Engineer: The target is a fibronectin type III domain-containing protein from Ignavibacteriota, possibly just one domain of it: MSTIPAYMQLRRSPRTLLLIVLLLPISCSVNPFDQNQVPVIGIQQEGELMINWTPGGARDVRVLKGRVDPKDSKQTRPPSQNVMWSIGMQEKPVSSPVTYGEKQEGTWSSEAKPLVSGETYTVYVLRDDPKGSGDGFTNTRNVYEAVAVFVMR

The starting nanobody is: DVQLVESGGGSVQAGGSLRLSCAASGRTSNIRAMAWFRQAPGKEREFVVAISRSSGRTSYADSVKGRFTISVDNAKDTVYLQMNSLKPEDTAVYYCAASSLLTRRPYLYEYWGLGTQVTVSS

Predicted starting complex, target first:
């Protein structure tokens, strides 16, 4: 499937009006990656551990043991013993912010495991492509994910 | 936490049919999607089909739409893949997978079976 080439050339001569029509039907290209959709994560530990992100809601939020590379699925989806807590979308996306172990309406969450002072953990946030699939499944072309590493106080 | 065991693979002539099964056991309560992926020698693992455990909603790869049908028996925690009108290009190891997310992306699947070989000869 070809990429969406030079749309920015749509303001050409009057004969380019036909070209614009060709670009309006169902596009063969997938949604382009939008860097603005990558979550920006903040962590606060002044009381309970609080996690926030922008933009929008999340499909999956995890607190993982150790340092995690977001591009390596073996690290972001590790054995269950290394998933300290997770909260994920069911009927509703997970709303930012979350307190560690929090439950939200329309979501599913795991039992939160105790975190240990001085140990390193990683927050992982996954967001759906807002222009994503109409079949209820995550679009396989764009995944917006980020991590933030912290040491538990 | 979850184990997936595939069965039903084998060899068949082009135009034939096979039915794969995948039995899930363990702590399946957080599993939202079950899926089949396949991998031919020298190729990347590709999505075949997925089903939502709660709604029964399905998502098929275009290359198998109309020929393959996924179904689920929630009482047995088992999914089935009915493969009809098989072609030599369907030859691959077929993997059952399960995820807490509704997704087509293989790296978002937490649990994987060991795979079952399907061979379609011309």
């Amino acid at each position: 499937m070809s990429t969406i080439p030079a749309y920015m050339q749509l303001r050409r001569s009057p004969r380019t009006l036909l070209l614009i029509v060709l670009l309006l039907p169902i596009s063969c290209s997938v949604n382009p990656f939008d860097q603005n959709q990558v979550p920006v994560i903040g962590i606060q530990q002044e009381g309970e551990l609080m996690i926030n992100w922008t933009p929008g809601g999340a499909r999956d939020v995890r607190v993982l043991k150790g340092r995690v590379d977001p591009k390596d699925s073996k690290q972001t989806r590790p054995p269950s013993q290394n998933v300290m807590w997770s909260i994920g979308m069911q009927e509703k996306p997970v709303s930012s912010p979350v307190t560690y172990g929090e439950k939200q309406e329309g979501t599913w969450s795991s039992e939160a495991k105790p975190l240990v002072s001085g140990e390193t953990y990683t927050v992982y946030v996954l967001r759906d492509d807002p222009k994503g699939s109409g079949d209820g499944f995550t679009n396989t072309r764009n995944v917006y994910e980020a991590v933030a590493v912290f040491v538990m106080r | 936490d979850v184990q997936l065991v595939e069965s039903g693979g084998g060899s068949v002539q082009a135009g034939g049919s096979l039915r794969l099964s995948c039995a899930a056991s363990g702590r399946t309560s957080n599993i939202r999607a079950m899926a089949w992926f396949r991998q031919a020698p020298g190729k990347e693992r590709e999505f075949v089909v997925a089903i939502s455990r709660s709604s029964g909603r399905t998502s098929y790869a275009d290359s198998v739409k109309g020929r393959f049908t996924i179904s689920v028996d929630n009482a047995k925690d088992t999914v089935y893949l009915q493969m009809n009108s098989l072609k030599p290009e369907d030859t691959a190891v077929y993997y059952c997978a399960a995820s807490s997310l509704l997704t087509r992306r293989p790296y978002l699947y937490e649990y994987w079976g060991l795979g079952t070989q399907v061979t379609v000869s011309s």

Where does it sit?

Analyst: Mainly its CDR3 lies against target strands carrying Arg62 and Leu126, and loops carrying Arg77 and Phe137. CDR1 meets target Trp108. Numbering is sequential along each chain. All structures and binding effects here are computed, not measured. Each mutant is compared with the template, the best design so far.

Engineer: What does L101V/Y107F do? In CDR3, Leu101 touches target Arg59 and Asp60, and Tyr107 touches target Ser73.

Analyst: It gives a predicted gain and becomes the template. Val101 stays against Asp60, while Phe107 settles among target Val68, Pro70, Pro78 and Tyr124. Binder Arg105 gains a salt bridge to target Glu145. That largely nonpolar pocket probably suits a ring without a hydroxyl, though neither substitution is tested alone.

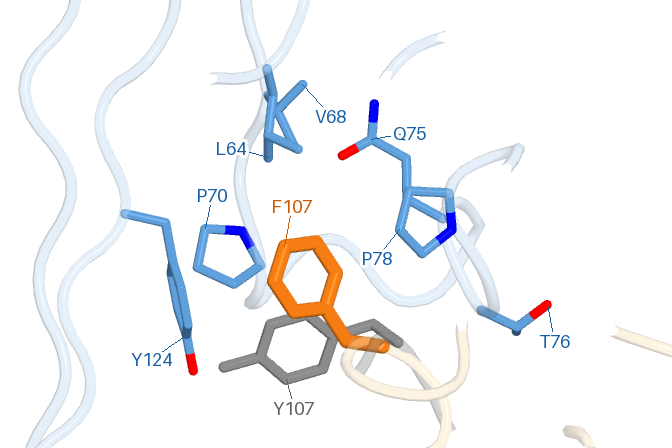
Y107F near target Val68, Pro70, Pro78 and Tyr124, with the old side chain gray, the new orange and the target blue. Each close-up shows one of several predicted models, with close polar atoms joined by dashes; some don't hold up in repeat predictions, and the text doesn't count them.

Engineer: And L102F/L108V/Y109S? Leu102 lies against target Phe137, Leu108 against target Tyr124, and Tyr109 grazes target Pro78.

Analyst: A large predicted loss, with no reliable placement of the nanobody. Changing both leucines may spoil the fit of CDR3.

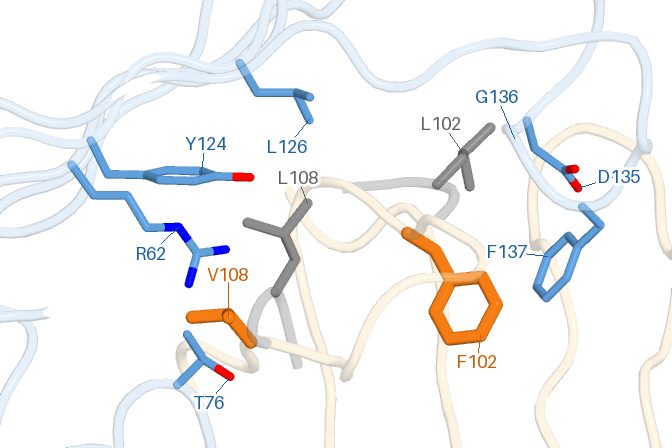
L102F and L108V with target Arg62, Tyr124, Leu126 and Phe137.

Engineer: What about S29F/R104S? Ser29 in CDR1 has no stable contact, and Arg104 in CDR3 touches target Thr140.

Analyst: That is expected to hurt. Phe29 only brushes target Trp108, Ser104 finds no lasting partner, and binder Arg105 leaves target Val143. The lost packing may explain it.

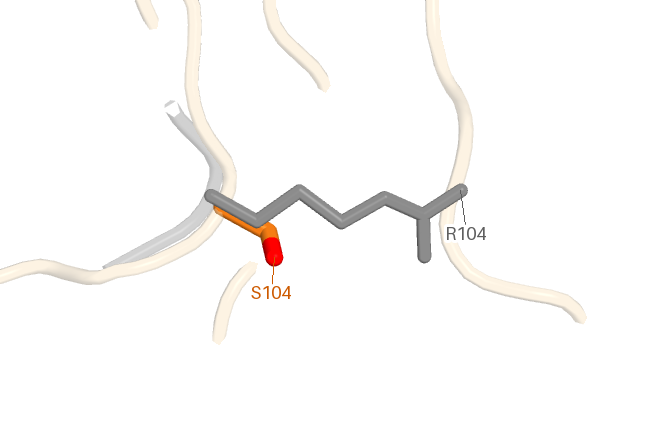
R104S, with no target residue close enough to draw.

Engineer: Take T103L/R105S/L108I. Thr103 skims target Phe137, Arg105 pairs with target Glu145, and Leu108's backbone hydrogen-bonds to target Arg62.

Analyst: The predicted loss is large, and the binding mode uncertain. Serine cannot supply the salt bridge, which is one plausible cause.

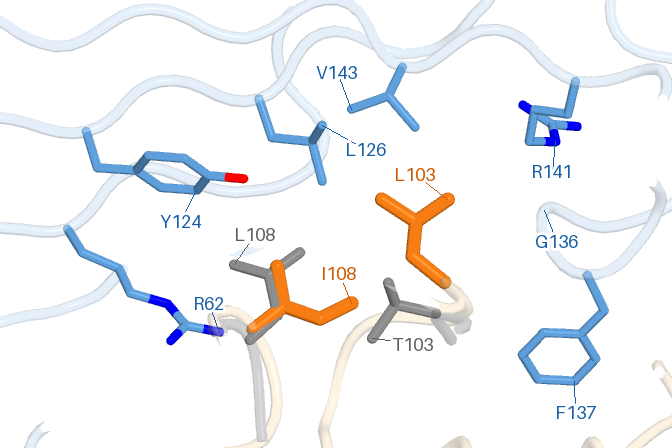
L108I and T103L with target Arg62, Tyr124, Leu126 and Phe137.

Engineer: How does S29F/L108I fare, changing the uninvolved Ser29 and the leucine beside target Tyr124?

Analyst: It comes out as a predicted loss. Phe29 makes no consistent contact, while Ile108 keeps the leucine's partners and adds target Leu126. The contacts don't explain the drop.

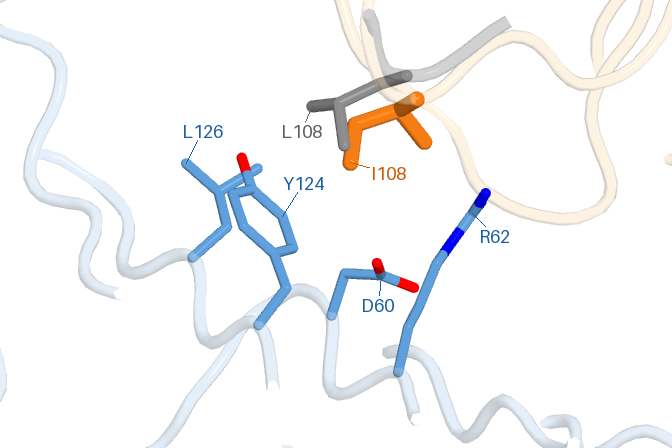
L108I with target Asp60, Arg62, Tyr124 and Leu126.

Engineer: And N30S/R104S/L108I? Asn30 in CDR1 touches target Trp108, Arg104 target Thr140, and Leu108 target Tyr124.

Analyst: This is expected to help, and it becomes the template. Ser30 keeps the tryptophan contact, Ser104 meets target Phe137, and Ile108 spreads over target Asp60, Arg62, Tyr124 and Leu126. Broader packing may contribute, but the last two substitutions also appear in losses, so the credit belongs to the combination.

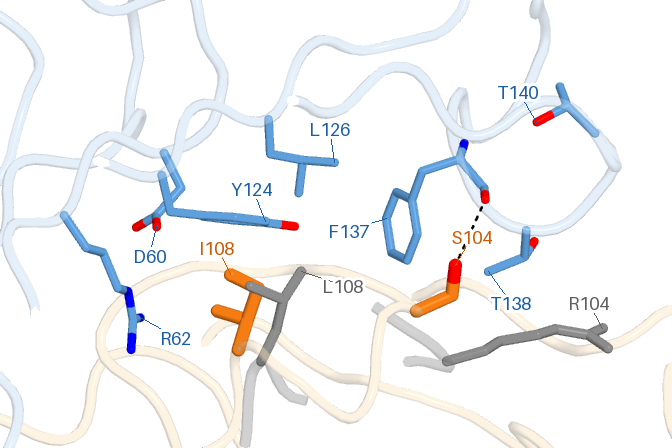
L108I and R104S with target Arg62, Tyr124, Leu126 and Phe137.

Engineer: What of S100K/I108V? Ser100 in CDR3 touches target Trp108 and bonds to target Gln90 through the backbone. Ile108 covers that strand patch.

Analyst: The result is a predicted loss. Lys100 retains the serine's contacts, but Val108 misses target Leu126, and CDR1 lets go of the tryptophan. Valine may be too short, and lysine may sit poorly near the positive target Arg62.

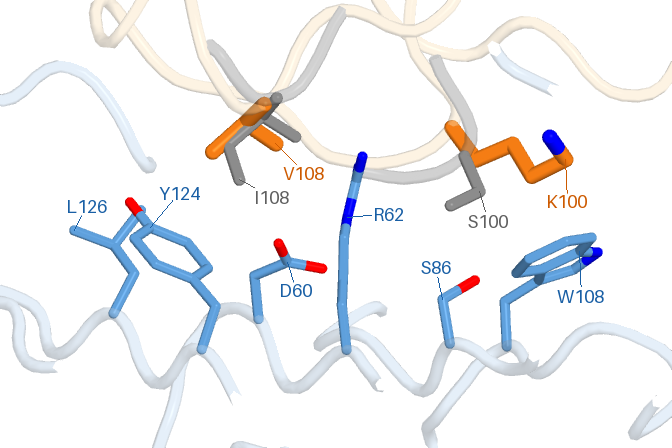
I108V and S100K with target Arg62, Trp108, Tyr124 and Leu126.

Engineer: Then F107G/I108L? Phe107 fills its pocket, now including target Leu64, and Ile108 rests on target Tyr124 and Leu126.

Analyst: It is expected to hurt badly, and no dependable complex emerges. An earlier template accommodates Leu108, so I suspect glycine emptying the pocket.

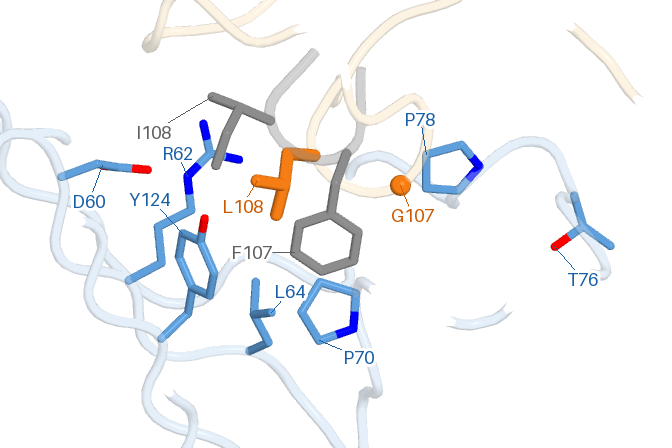
F107G and I108L with target Leu64, Pro70, Pro78 and Tyr124.

Engineer: How about L102Y/R105Y/I108Q? Leu102 touches target Phe137, Arg105 pairs with target Glu145, and Ile108 touches target Leu126.

Analyst: A large predicted loss, leaving the position unresolved. Removing the charge pair and putting a polar amide on a partly hydrophobic patch could both matter.

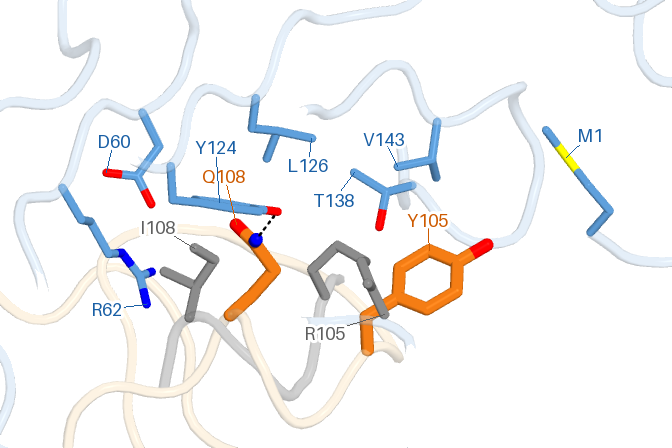
I108Q and R105Y with target Arg62, Tyr124, Leu126 and Val143.

Engineer: And S100Y/Y111D? Ser100 adjoins target Trp108, while Tyr111 in CDR3 leans on target Ser80.

Analyst: Here the predicted loss is heavy, with no trustworthy arrangement. Tyrosine may crowd position 100, or aspartate may fail to replace the ring at 111.

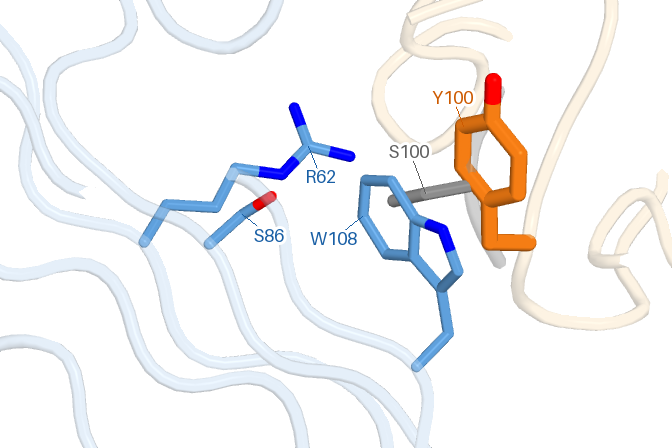
S100Y with target Arg62, Ser86 and Trp108.

Engineer: What happens with S54A/S100R? Ser54 in CDR2 grazes target Gln90, and Ser100 has its backbone bond to that residue.

Analyst: That is expected to hurt considerably. The nanobody shifts, Ala54 has no stable contact, and Arg100 keeps target Trp108 but loses the bond. A long, positive side chain probably fits badly beside target Arg62.

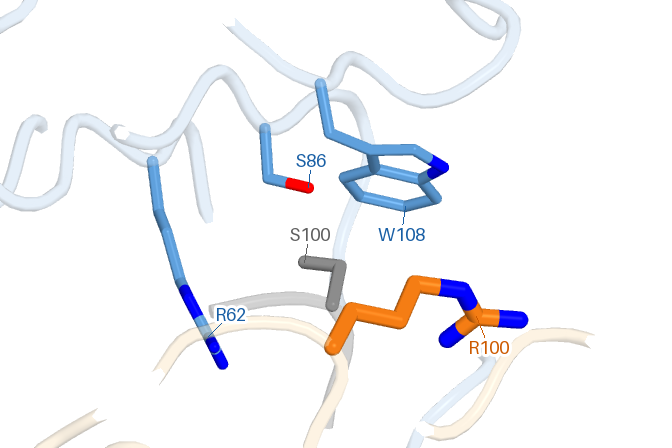
S100R with target Arg62, Ser86 and Trp108.

Engineer: What about S29F/S99T? Ser29 has no regular partner, and Ser99 in CDR3 hydrogen-bonds to target Arg62.

Analyst: A large predicted gain makes this the template. Thr99 preserves the bond, and binder Ser100 now bonds to Arg62 too. Threonine's branching may steady the loop. Phe29 remains without a stable contact and appears in earlier losses, so its role is unclear.

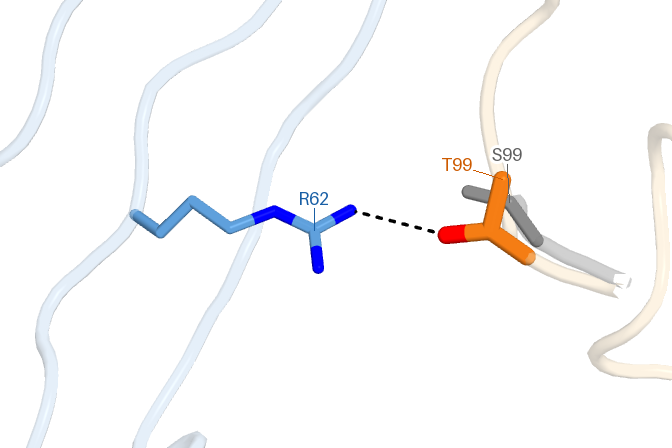
S99T with target Arg62.

Engineer: And V101I/F107Y? Val101 nestles against target Arg59, Asp60 and Gly88, and Phe107 occupies the pocket by target Pro70.

Analyst: The pair brings a large predicted loss and no convincing placement. Burying a hydroxyl may be costly, consistent with the starting tyrosine lacking the pocket contacts, but isoleucine could also crowd its site.

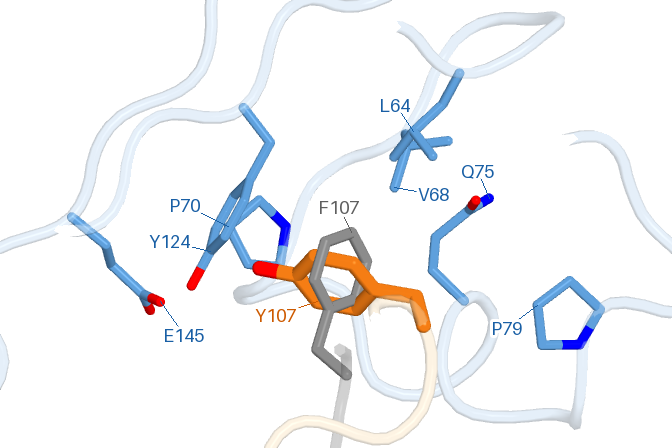
F107Y with target Leu64, Val68, Pro70 and Tyr124.

Engineer: Consider R105G/Y109D. Arg105 crosses target Leu126 and Val143 and pairs with Glu145, while Tyr109 hardly reaches target Pro78.

Analyst: It is expected to hurt greatly, with the docking left uncertain. Glycine gives up both packing and charge, the likelier cause given how little Tyr109 touches.

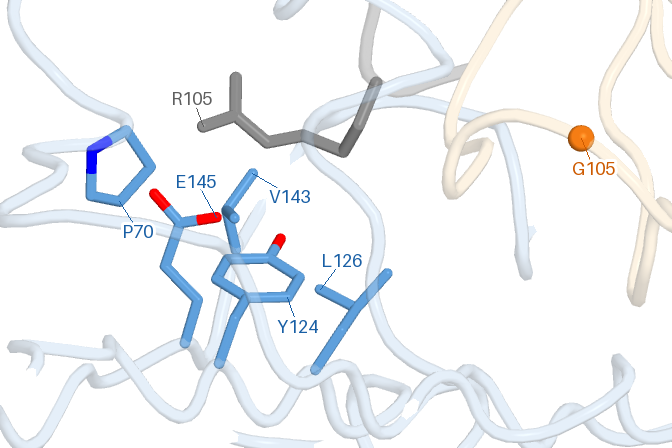
R105G with target Leu126, Val143 and Glu145.

Engineer: How does V101I/L102P do? Val101 sits by target Gly88, and Leu102 touches target Phe137 and makes a backbone bond to target Arg59.

Analyst: A large predicted loss. Ile101 keeps the valine's partners and Pro102 still meets Phe137, but the Arg59 bond disappears, as do binder Ser100's hydrogen bonds. Proline lacks a backbone NH and may distort the loop, though isoleucine isn't cleared.

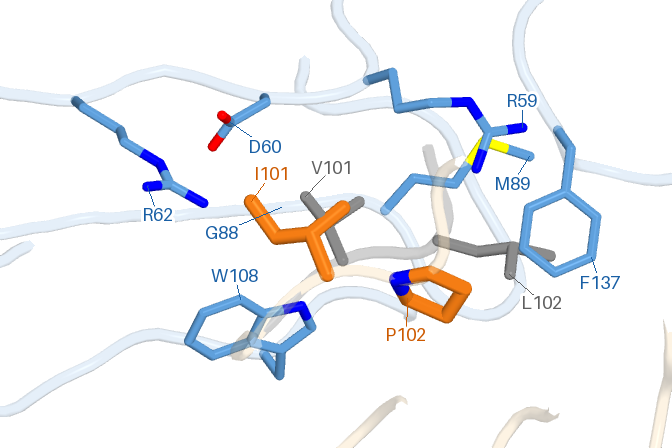
V101I and L102P with target Arg59, Asp60, Gly88 and Phe137.

Engineer: And R105N/F107L, at the salt bridge to target Glu145 and the pocket by target Tyr124?

Analyst: The predicted loss is severe, and the model finds no secure position. Asparagine is short and neutral, and leucine probably fills the pocket less well than a ring.

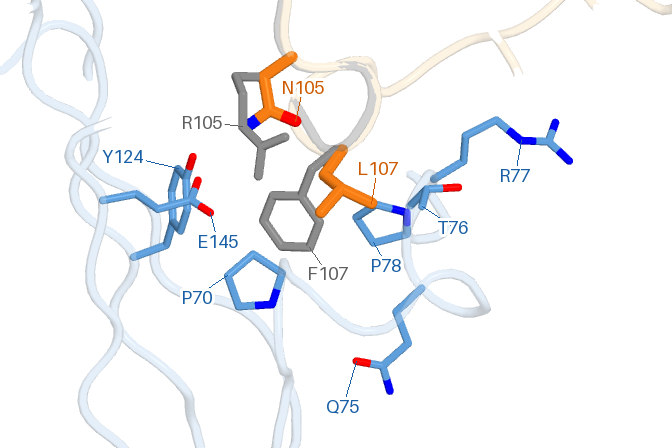
F107L and R105N with target Pro70, Pro78, Tyr124 and Glu145.

Engineer: What of T99G/V101M/F107G? Thr99 bonds to target Arg62, Val101 touches target Gly88, and Phe107 holds the pocket.

Analyst: This is expected to hurt sharply, with no credible complex. The glycines remove a hydroxyl and a ring, and may loosen CDR3.

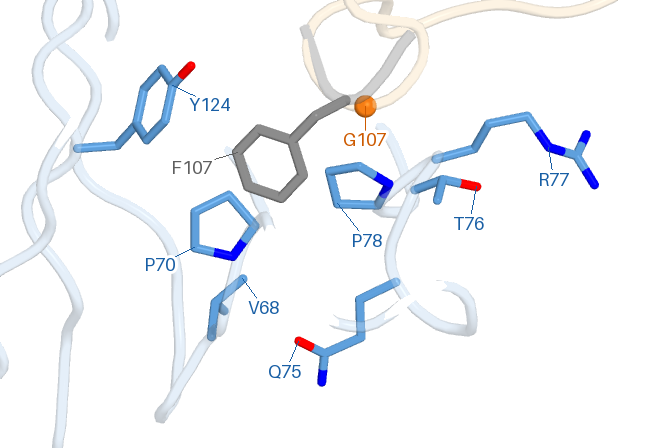
F107G with target Val68, Pro70, Pro78 and Tyr124.

Engineer: Which design is best overall?

Analyst: The one carrying S29F/N30S/S99T/L101V/R104S/Y107F/L108I, a large predicted gain over the start with a confidently modelled interface: DVQLVESGGGSVQAGGSLRLSCAASGRTFSIRAMAWFRQAPGKEREFVVAISRSSGRTSYADSVKGRFTISVDNAKDTVYLQMNSLKPEDTAVYYCAATSVLTSRPFIYEYWGLGTQVTVSS

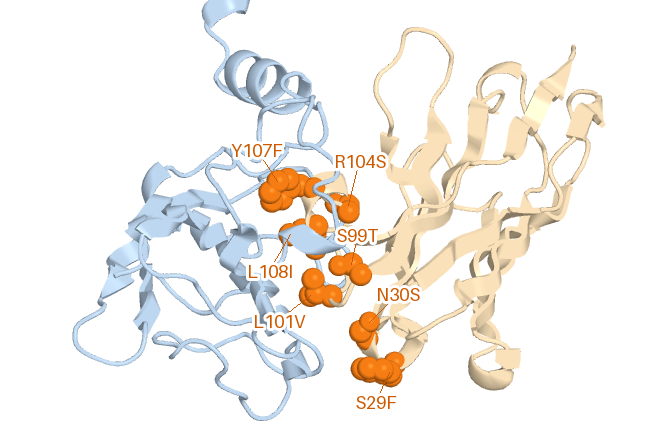
The final complex, target pale blue and binder pale orange, with side chains that differ from the start as orange spheres.

Engineer: So what does this target want?

Analyst: The predictions favor an interface led by CDR3. Binder Phe107 fills the pocket of target Leu64, Val68, Pro70, Pro78 and Tyr124, with Ile108 alongside on the strands. Binder Arg105 supplies length and positive charge for target Glu145. Target Arg62 takes small hydroxyl side chains at binder 99 and 100, plus a salt bridge from binder Glu110. A compact valine at 101 fits by target Gly88, and leucine at 102 meets target Phe137 while leaving the backbone free to bond.

They disfavor bulky or positive residues at 100, anything tried beyond valine at 101, aromatics or proline at 102, losing the arginine at 105, and shrinking or hydroxylating the ring at 107. Every mutant combines substitutions, so these preferences remain inferences.